# Designing a nanobody against a cyclic-phosphate processing Receiver domain

The target, a cyclic-phosphate processing Receiver domain-containing protein from Mycobacteriales: MAPDVVGNRLKFSGRSAPVPVLSPPMKLFVDDLRDPPDTTWTVVRTSAEALEILRSGVLVTDLSLDHDLGGDDTSRPVVLYLAEYGGWPAIVRVHSANPVGIEWLTGMVERYGPGVSR

The starting nanobody: QVQLQESGGGLVQAGGSLRLSCAASRSIDDFFLVNWYRQPPGMQRELVATIFTSGNIFYADSVKGRFTISRDRARNTVYLQMNSLKPEDTGVYYCNAEEVTRSGIYDNEYWGQGTQVTVSS

A model of the two together, with the target as the first chain:
Amino acid sequence: MAPDVVGNRLKFSGRSAPVPVLSPPMKLFVDDLRDPPDTTWTVVRTSAEALEILRSGVLVTDLSLDHDLGGDDTSRPVVLYLAEYGGWPAIVRVHSANPVGIEWLTGMVERYGPGVSR
Amino acid sequence: QVQLQESGGGLVQAGGSLRLSCAASRSIDDFFLVNWYRQPPGMQRELVATIFTSGNIFYADSVKGRFTISRDRARNTVYLQMNSLKPEDTGVYYCNAEEVTRSGIYDNEYWGQGTQVTVSS
């Protein structure tokens, strides 16, 4: 709630208030080890963290997926959620080094989503 | 082993209707999703419709509003009701079921043999 009070998030009660400030669209980078290409990305390290964001209703415009997220975790649950419930980010990328993982993720994104971007 | 058997295909005039059935040898609740695909003559298979375990449904744009996917859990059967058929709907229709895990270690994909649908002008 602290961000709600200062410049980040403004609430208006119907008075002569400034134009509402919309949160900028989120760019979501899912990778257990690597950092994103620049600071415009929000990084999550697990499938559970990515799902929390997607289920929250925050607008995600860009999604970049590694497949393997450490231990038995993968980004497959993220893609399964989007396939079933929709709400795909407009731009989806796969940045994994796992060829089986790339093929699986890409297949799902192509079938149910916007296709994989470069 | 899982067996999927399609039935209900045939020859129909444009504007007509057919209902396809996909009978599974095992509970359809064992699959994350069941698809209908079709393969038009000389073309690659294309996704037509999906029903997920949850009951959520996906349709390809080309069939939306004309086709309805449904299931009968008691009979382990998934249906495709095809209305307002067009010549471009002609092709072999395949049932496909997928068991999908979060890790990918234990994934299986099953296909039926296909049923021919021919829509004449």
């Amino acid at each position: 709630m602290a961000p709600d009070v200062v410049g980040n998030r403004l609430k208006f009660s119907g008075r002569s208030a400034p134009v509402p400030v919309l949160s900028p669209p989120m760019k979501l980078f899912v990778d257990d080890l690597r950092d994103p290409p620049d600071t415009t990305w929000t990084v999550v390290r697990t499938s559970a963290e990515a799902l929390e964001i997607l289920r929250s209703g925050v607008l995600v415009t860009d999604l970049s997926l590694d497949h393997d997220l450490g231990g038995d975790d993968t980004s497959r649950p993220v893609v399964l959620y989007l396939a079933e419930y929709g709400g795909w980010p407009a731009i989806v990328r796969v940045h994994s080094a796992n060829p089986v993982g790339i093929e699986w993720l890409t297949g799902m994104v192509e079938r149910y989503g916007p296709g994989v971007s470069r | 082993q899982v067996q999927l058997q399609e039935s209900g295909g045939g020859l129909v005039q444009a504007g007509g209707s057919l209902r396809l059935s996909c009978a599974a040898s095992r509970s359809i609740d064992d699959f994350f999703l069941v698809n209908w695909y079709r393969q038009p003559p000389g073309m690659q298979r294309e996704l037509v419709a999906t029903i997920f375990t949850s009951g959520n449904i996906f349709y390809a744009d080309s069939v939306k509003g004309r086709f309805t996917i449904s299931r009968d859990r008691a009979r382990n059967t998934v249906y495709l009701q095809m209305n307002s058929l067009k010549p471009e709907d002609t092709g072999v229709y395949y049932c496909n079921a997928e068991e999908v895990t979060r890790s990918g270690i234990y994934d299986n994909e099953y296909w039926g043999q296909g049923t021919q649908v021919t829509v004449s002008s």

The site was largely helical, with hydrophobic and aromatic target residues (Leu80, Ala83, Tyr85, Trp104, Met108, Tyr112) among charged ones (Arg76, Glu84, Arg111). The binder's CDR1 reached target Leu80 and Tyr112, its CDR2 covered Ala83 to Tyr85 and Tyr112, and its CDR3 made salt bridges with Asp73, Arg76 and Arg111. Residues are numbered sequentially along each chain, not by an antibody scheme.

All structures and binding effects described here were predicted by computer, and none is an experimental result. Each variant was made from, and compared with, the best design so far.

1. Thr101Asp with Arg102Trp reduced predicted binding. Binder Thr101 had only grazed target Arg76, but Arg102 had formed a salt bridge with target Asp73 and packed on Pro77. Tryptophan cannot supply that charge, which may have mattered, although the variant could not be placed reliably enough to read its contacts.

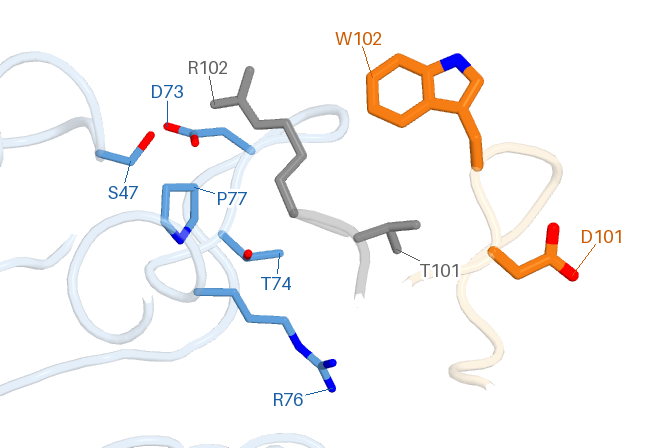
Thr101Asp and Arg102Trp overlaid on the earlier pose near target Asp73, Arg76 and Pro77, with old side chains gray, new ones orange and target residues blue. Dashes in these pictures mark polar contacts in a single prediction; the text counts only contacts that most of the models share.

2. With Glu98Tyr and Asp107Tyr, predicted affinity fell sharply. Binder Glu98 had paired with target Arg111, and Asp107 with target Arg76. No trustworthy pose emerged, but neutral, bulky rings were plausibly poor substitutes for carboxylates facing arginines.

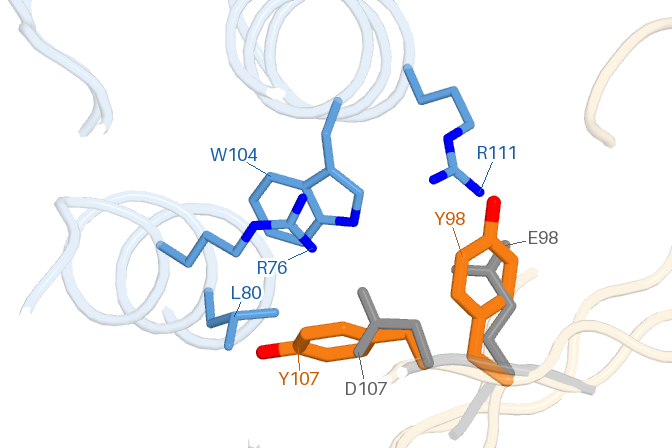
Glu98Tyr and Asp107Tyr overlaid on the earlier pose near target Arg76 and Arg111.

3. Phe32Leu, Asn35Asp and Asn56Thr were together expected to reduce affinity greatly. Binder Phe32 had packed on target Leu80, while Asn35 had hydrogen-bonded to target Tyr112 and Asn56 to the backbone of target Glu84. The new binding mode was uncertain, so the loss could not be traced to any one position.

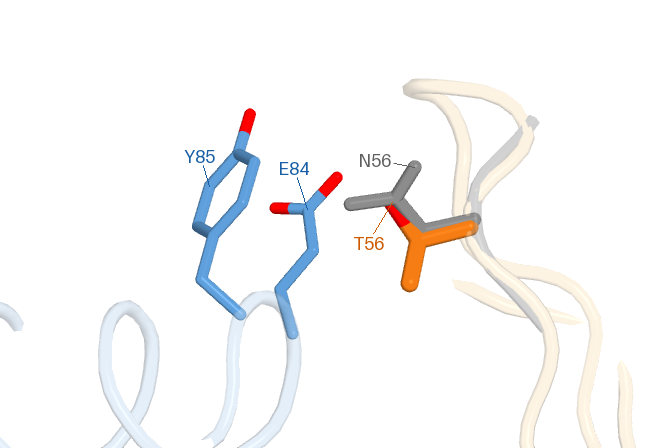
Asn56Thr overlaid on the earlier pose beside target Glu84 and Tyr85.

4. Phe52Lys, Arg102Thr and Ser103Tyr made the modelled interface deteriorate severely. Binder Phe52 had lain against target Ala83, Glu84 and Tyr112, a surface that a flexible, charged lysine would probably cover less well. The arginine that paired with target Asp73 was also gone, whereas binder Ser103 had made only glancing contacts. Again no pose was dependable.

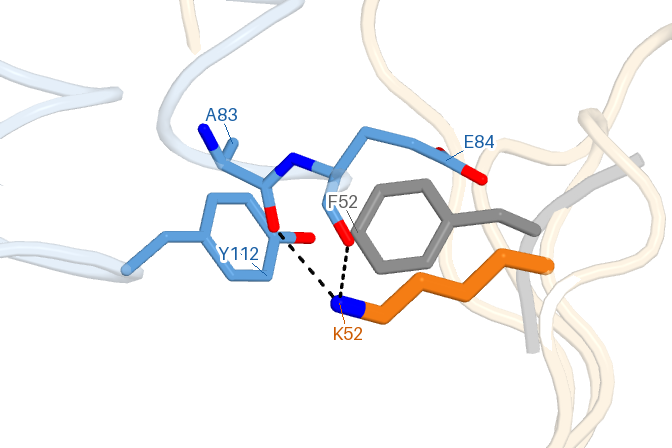
Phe52Lys with target Ala83, Glu84 and Tyr112.

5. Asn56Arg with Phe58Lys improved predicted binding greatly, and both were carried forward. Binder Arg56 still packed on target Tyr85 but gave up the asparagine's contacts with Glu84, and Lys58 only brushed target Tyr112, where phenylalanine had packed. Elsewhere, binder Phe32 gained packing on target Ala83 and Glu84, and binder Leu33 on Tyr112. Binder Thr50 lost its hydrogen bond to target Tyr112, and binder Asp107 its salt bridge with target Arg76. Closer seating of CDR1, or added positive charge near target Glu84, may have outweighed these losses.

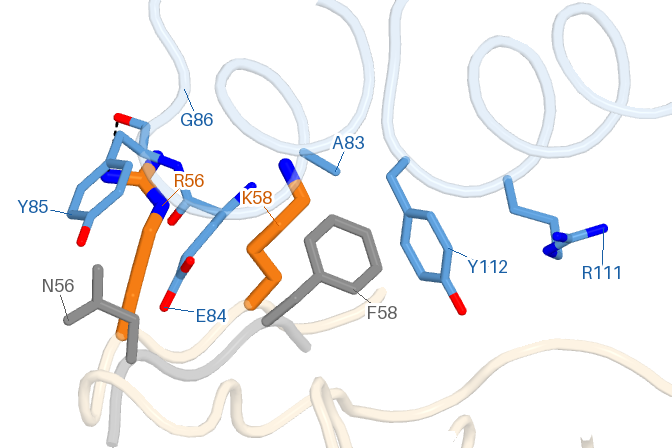
Asn56Arg and Phe58Lys near target Glu84, Tyr85 and Tyr112.

6. After Ile105Leu and Tyr106Asp, predicted affinity fell steeply. Neither binder position touched the target steadily before or after, and binder Asp107 even regained its salt bridge with target Arg76. The contacts did not explain the loss; one possibility is that the tyrosine had supported the shape of CDR3.

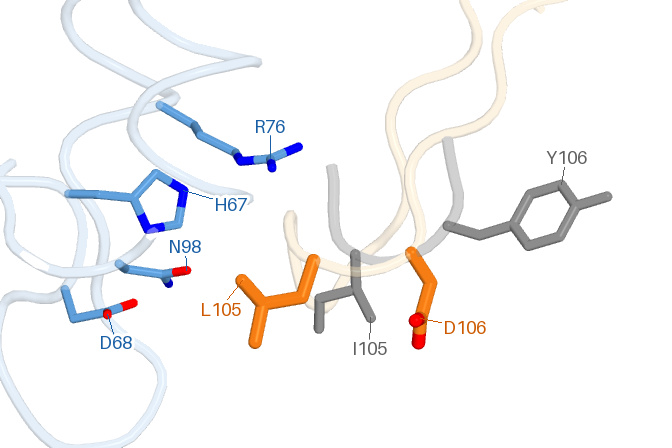
Ile105Leu and Tyr106Asp with target His67, Asp68 and Arg76.

7. Val100Trp with Gly104Trp greatly reduced predicted binding. Binder Val100 had packed on target Leu80, and the backbone of binder Gly104 had hydrogen-bonded to target Arg76. No reliable pose was found. The large rings may have crowded this region, and glycine permits backbone angles that other residues adopt poorly.

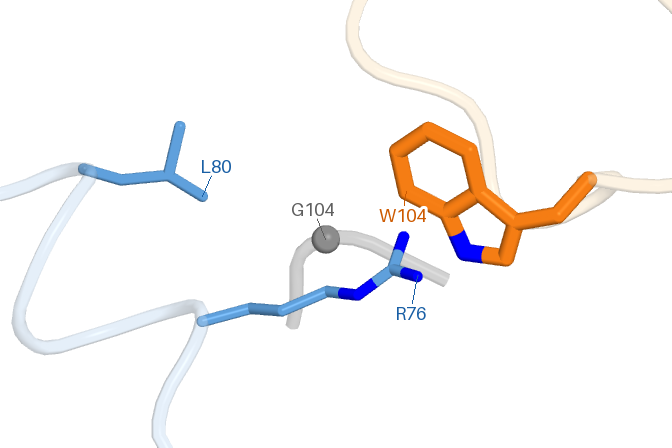
Gly104Trp overlaid on the earlier pose near target Arg76 and Leu80.

8. The modelled interface deteriorated markedly with Gly104Ser, Ile105Leu and Asp107Ser. Binder Ser104 lacked the glycine's backbone hydrogen bond to target Arg76, Ser107 lost the aspartate's hydrogen bond to target Trp104, and Leu105 just grazed target Val100. The binder shifted, and its Ser54 lost packing and a backbone hydrogen bond with target Glu84. Loosening CDR3 may thus have unsettled other loops too.

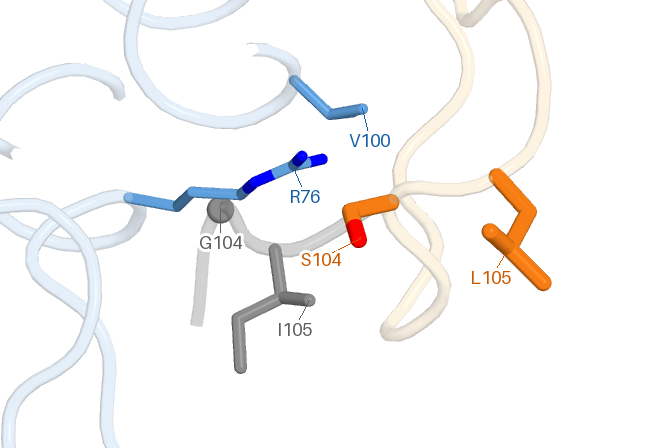
Gly104Ser and Ile105Leu near target Arg76 and Val100, with the old binder overlaid on the new pose.

9. Arg56Lys and Ser103Lys were expected to reduce affinity substantially. Binder Lys56 packed on target Glu84 instead of Tyr85, and Lys103 made a new salt bridge with target Asp72. However, the pose moved, and binder Phe32 and Ser54 lost their packing on target Glu84. Lysine kept the charge at position 56, so arginine's flat guanidinium group may have mattered, unless Lys103 had pulled the binder out of place.

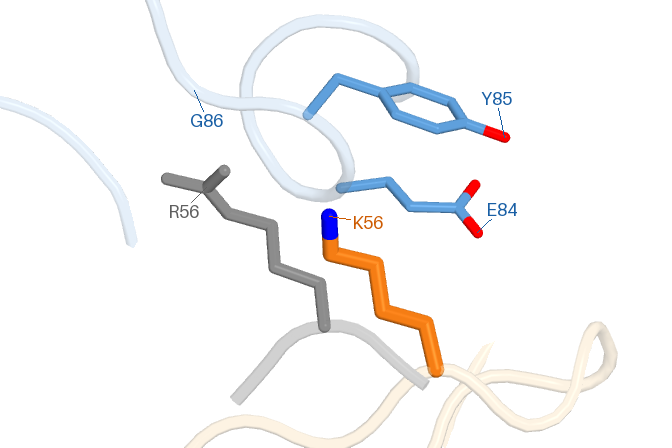
Arg56Lys beside target Glu84, Tyr85 and Gly86.

10. Predicted affinity rose with Thr53Arg, Ile105Leu and Glu109Asp, and all were kept. Binder Arg53, like the threonine, hardly touched target Glu84; Leu105 brushed target Asp72; and Asp109 made no lasting contact. Longer-range attraction between Arg53 and Glu84 was possible, but the contacts offered no clear explanation. Leu105 was evidently tolerable here, which cast suspicion on its companions in variants 6 and 8.

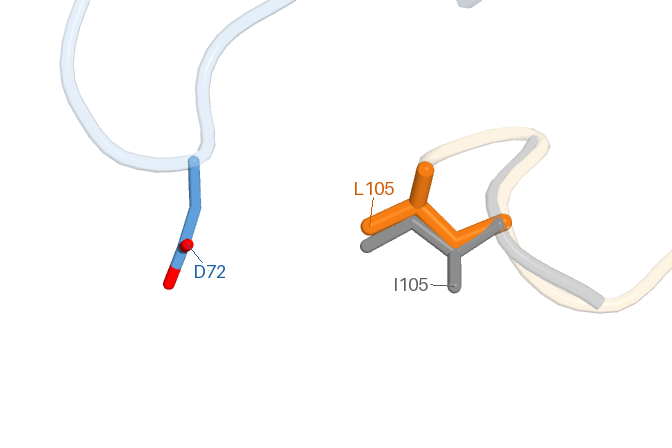
Ile105Leu near target Asp72.

11. Asp29Ser with Glu98Leu reduced predicted binding. Binder position 29 stayed clear of the target. Binder Glu98 had only skimmed target Met108 and Tyr112 in the best design so far, and leucine now packed on Met108. But the binder shifted, its Phe32 losing target Ala83 and Glu84 and its Thr50 losing Tyr112. That lost packing may have cost more than the leucine and new CDR2 hydrogen bonds returned.

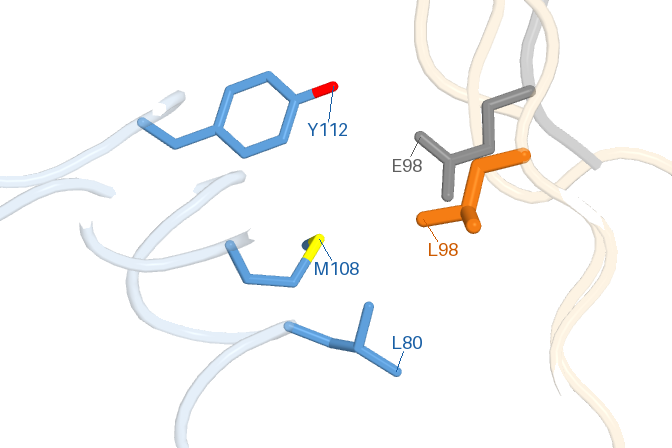
Glu98Leu among target Leu80, Met108 and Tyr112.

12. Gly104Ser and Tyr106Asp brought a large fall in predicted affinity. The backbone hydrogen bond from binder position 104 to target Arg76 vanished again, while position 106 remained out of contact. In the shifted pose, binder Thr50 and Phe52 no longer packed on target Tyr112, although binder Glu98 paired with target Arg111. A change in CDR3 shape could account for such distant effects.

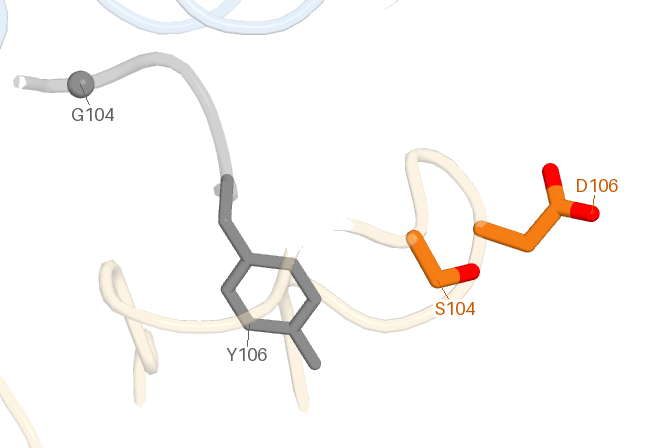
Gly104Ser and Tyr106Asp, with the old binder overlaid on the new pose and no target residue near enough to draw.

13. With Asp29Ser, Leu33Ala and Tyr106Asp, the modelled interface deteriorated. Binder Ala33 packed on target Tyr112 as leucine had, and positions 29 and 106 made no stable contact. Binder Phe32 gained packing on target Met108 and Tyr112, and binder Arg53 paired with target Glu84. These gains left the outcome unexplained, though Ser29 and Asp106 had each appeared in earlier unfavorable variants.

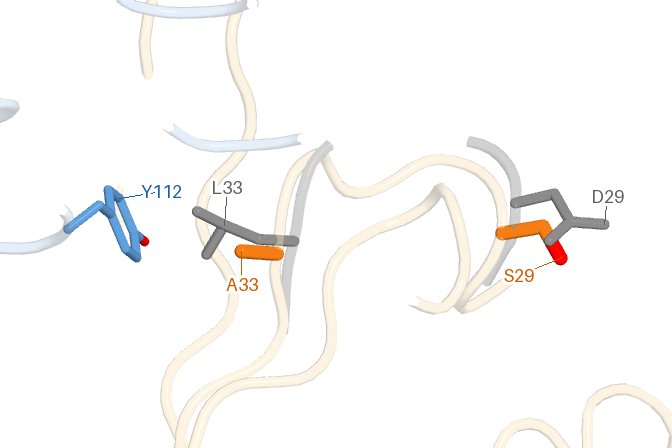
Leu33Ala and Asp29Ser, shown with target Tyr112.

14. Leu33Ile, Arg56Tyr and Arg102Ser strongly reduced predicted binding. Binder Ile33 kept the packing on target Tyr112, and position 102 merely grazed target Pro77 and Leu80 before and after. Binder Arg56 had by now been hydrogen-bonding to the backbone of target Ala83 and packing on Glu84, Tyr85 and Gly86. Tyrosine lost that bond and the Tyr85 contact, making it the likeliest cause, though binder Phe32 also lost target Ala83.

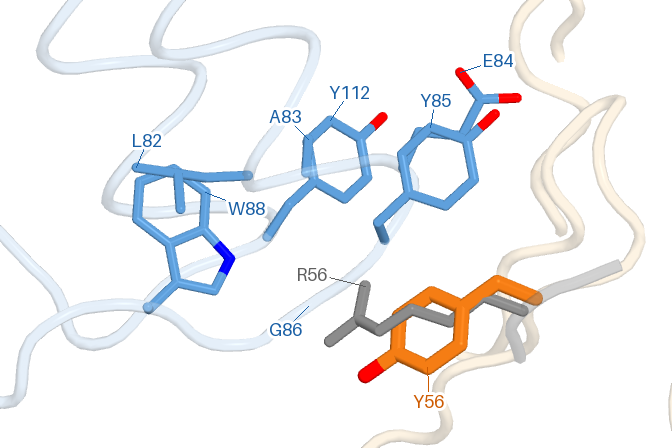
Arg56Tyr beside target Ala83, Glu84, Tyr85 and Gly86.

15. Predicted affinity fell heavily with Phe32Tyr, Lys58Arg and Gly104Asn. Binder Tyr32 hydrogen-bonded to target Glu84 and the Leu80 backbone, but no longer packed on Ala83 or Glu84. Binder Arg58 traded packing on target Tyr112 for a hydrogen bond to the Ala83 backbone, and Asn104 lost the bond to target Arg76. The pose shifted, taking binder Phe52 off target Tyr112. The new polar contacts apparently could not repay what was lost.

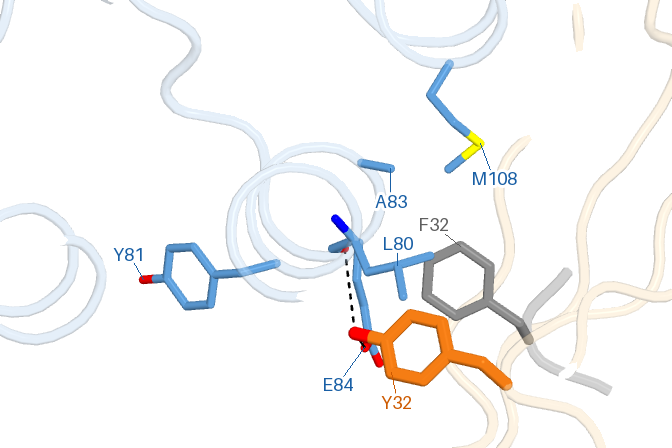
Phe32Tyr near target Leu80, Ala83 and Glu84.

16. Leu33Ala with Val34Ile was expected to enhance affinity, and both were retained. Binder Ala33 only lightly touched target Tyr112, and position 34 made no steady contact with either side chain. Binder Phe32, however, extended onto target Met108 and Tyr112, and binder Glu98 formed a salt bridge with target Arg111. Phe32 had spread the same way in variant 13, suggesting that alanine made room for the ring. That variant had still fared worse, so the accompanying mutations evidently mattered.

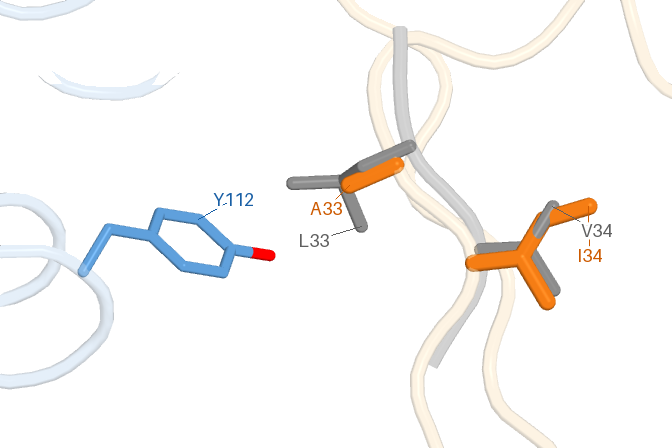
Leu33Ala and Val34Ile near target Tyr112.

17. Asn35Asp, Thr50Phe and Phe52Trp caused the modelled interface to deteriorate sharply. Binder Asp35 exchanged the hydrogen bond to target Tyr112 for a salt bridge with Arg111. Phe50 and Trp52 kept the earlier packing, and Trp52 added a hydrogen bond to the target Ala83 backbone. Target Arg111 gained further polar partners but lost its packing against binder Leu47. The contacts gave no clear cause, though crowding around target Tyr112 or the cost of burying charge was plausible.

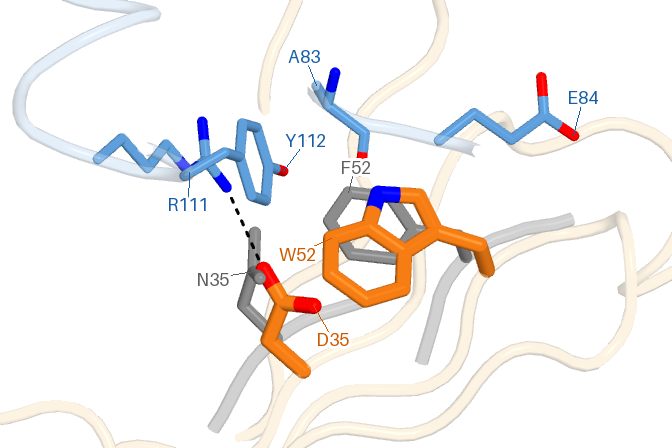
Phe52Trp and Asn35Asp with target Ala83, Glu84, Arg111 and Tyr112.

The best design overall was variant 16, carrying Leu33Ala, Val34Ile, Thr53Arg, Asn56Arg, Phe58Lys, Ile105Leu and Glu109Asp. Its interface was modelled with confidence, and its predicted binding was far better than at the start.

Its sequence: QVQLQESGGGLVQAGGSLRLSCAASRSIDDFFAINWYRQPPGMQRELVATIFRSGRIKYADSVKGRFTISRDRARNTVYLQMNSLKPEDTGVYYCNAEEVTRSGLYDNDYWGQGTQVTVSS

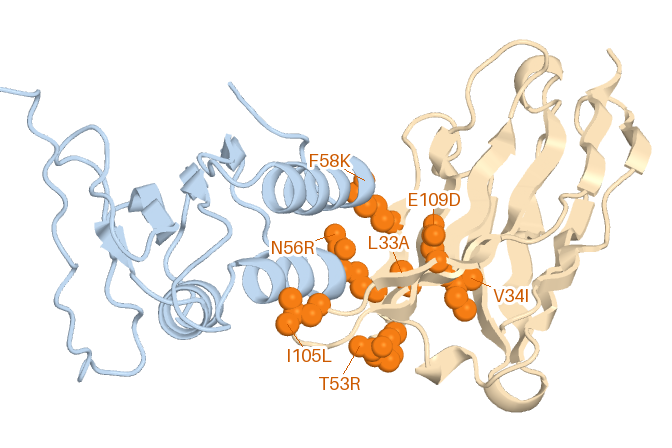
The final complex, with the target pale blue, the binder pale orange and side chains that differ from the start as orange spheres.

Mutations always came in groups, so preferences at single positions remained inferences. The predictions favored phenylalanine at binder positions 32 and 52, together covering target Leu80, Ala83, Glu84, Met108 and Tyr112, with a small alanine at 33 accompanied by Ile34. Target Tyr112 was further held by a hydrogen bond from neutral binder Asn35 and by packing from Thr50 and Lys58. Along target Ala83 to Gly86, the favored partners were a small, polar Ser54 and a long Arg56, both bonding to the backbone. Target Arg111 was met by acidic binder Glu98 and hydrophobic Leu47. In CDR3, the predictions also favored a compact Val100 against target Leu80, Gly104 for its backbone bond to target Arg76, and Asp107 facing target Trp104.

They disfavored variants that replaced binder Gly104 or Arg56, put aspartate at 35 or 106, or brought larger rings into 50, 52 or 100. Above all, extra salt bridges and hydrogen bonds did not raise predicted affinity when the binder shifted and lost its packing on target Ala83, Glu84 or Tyr112.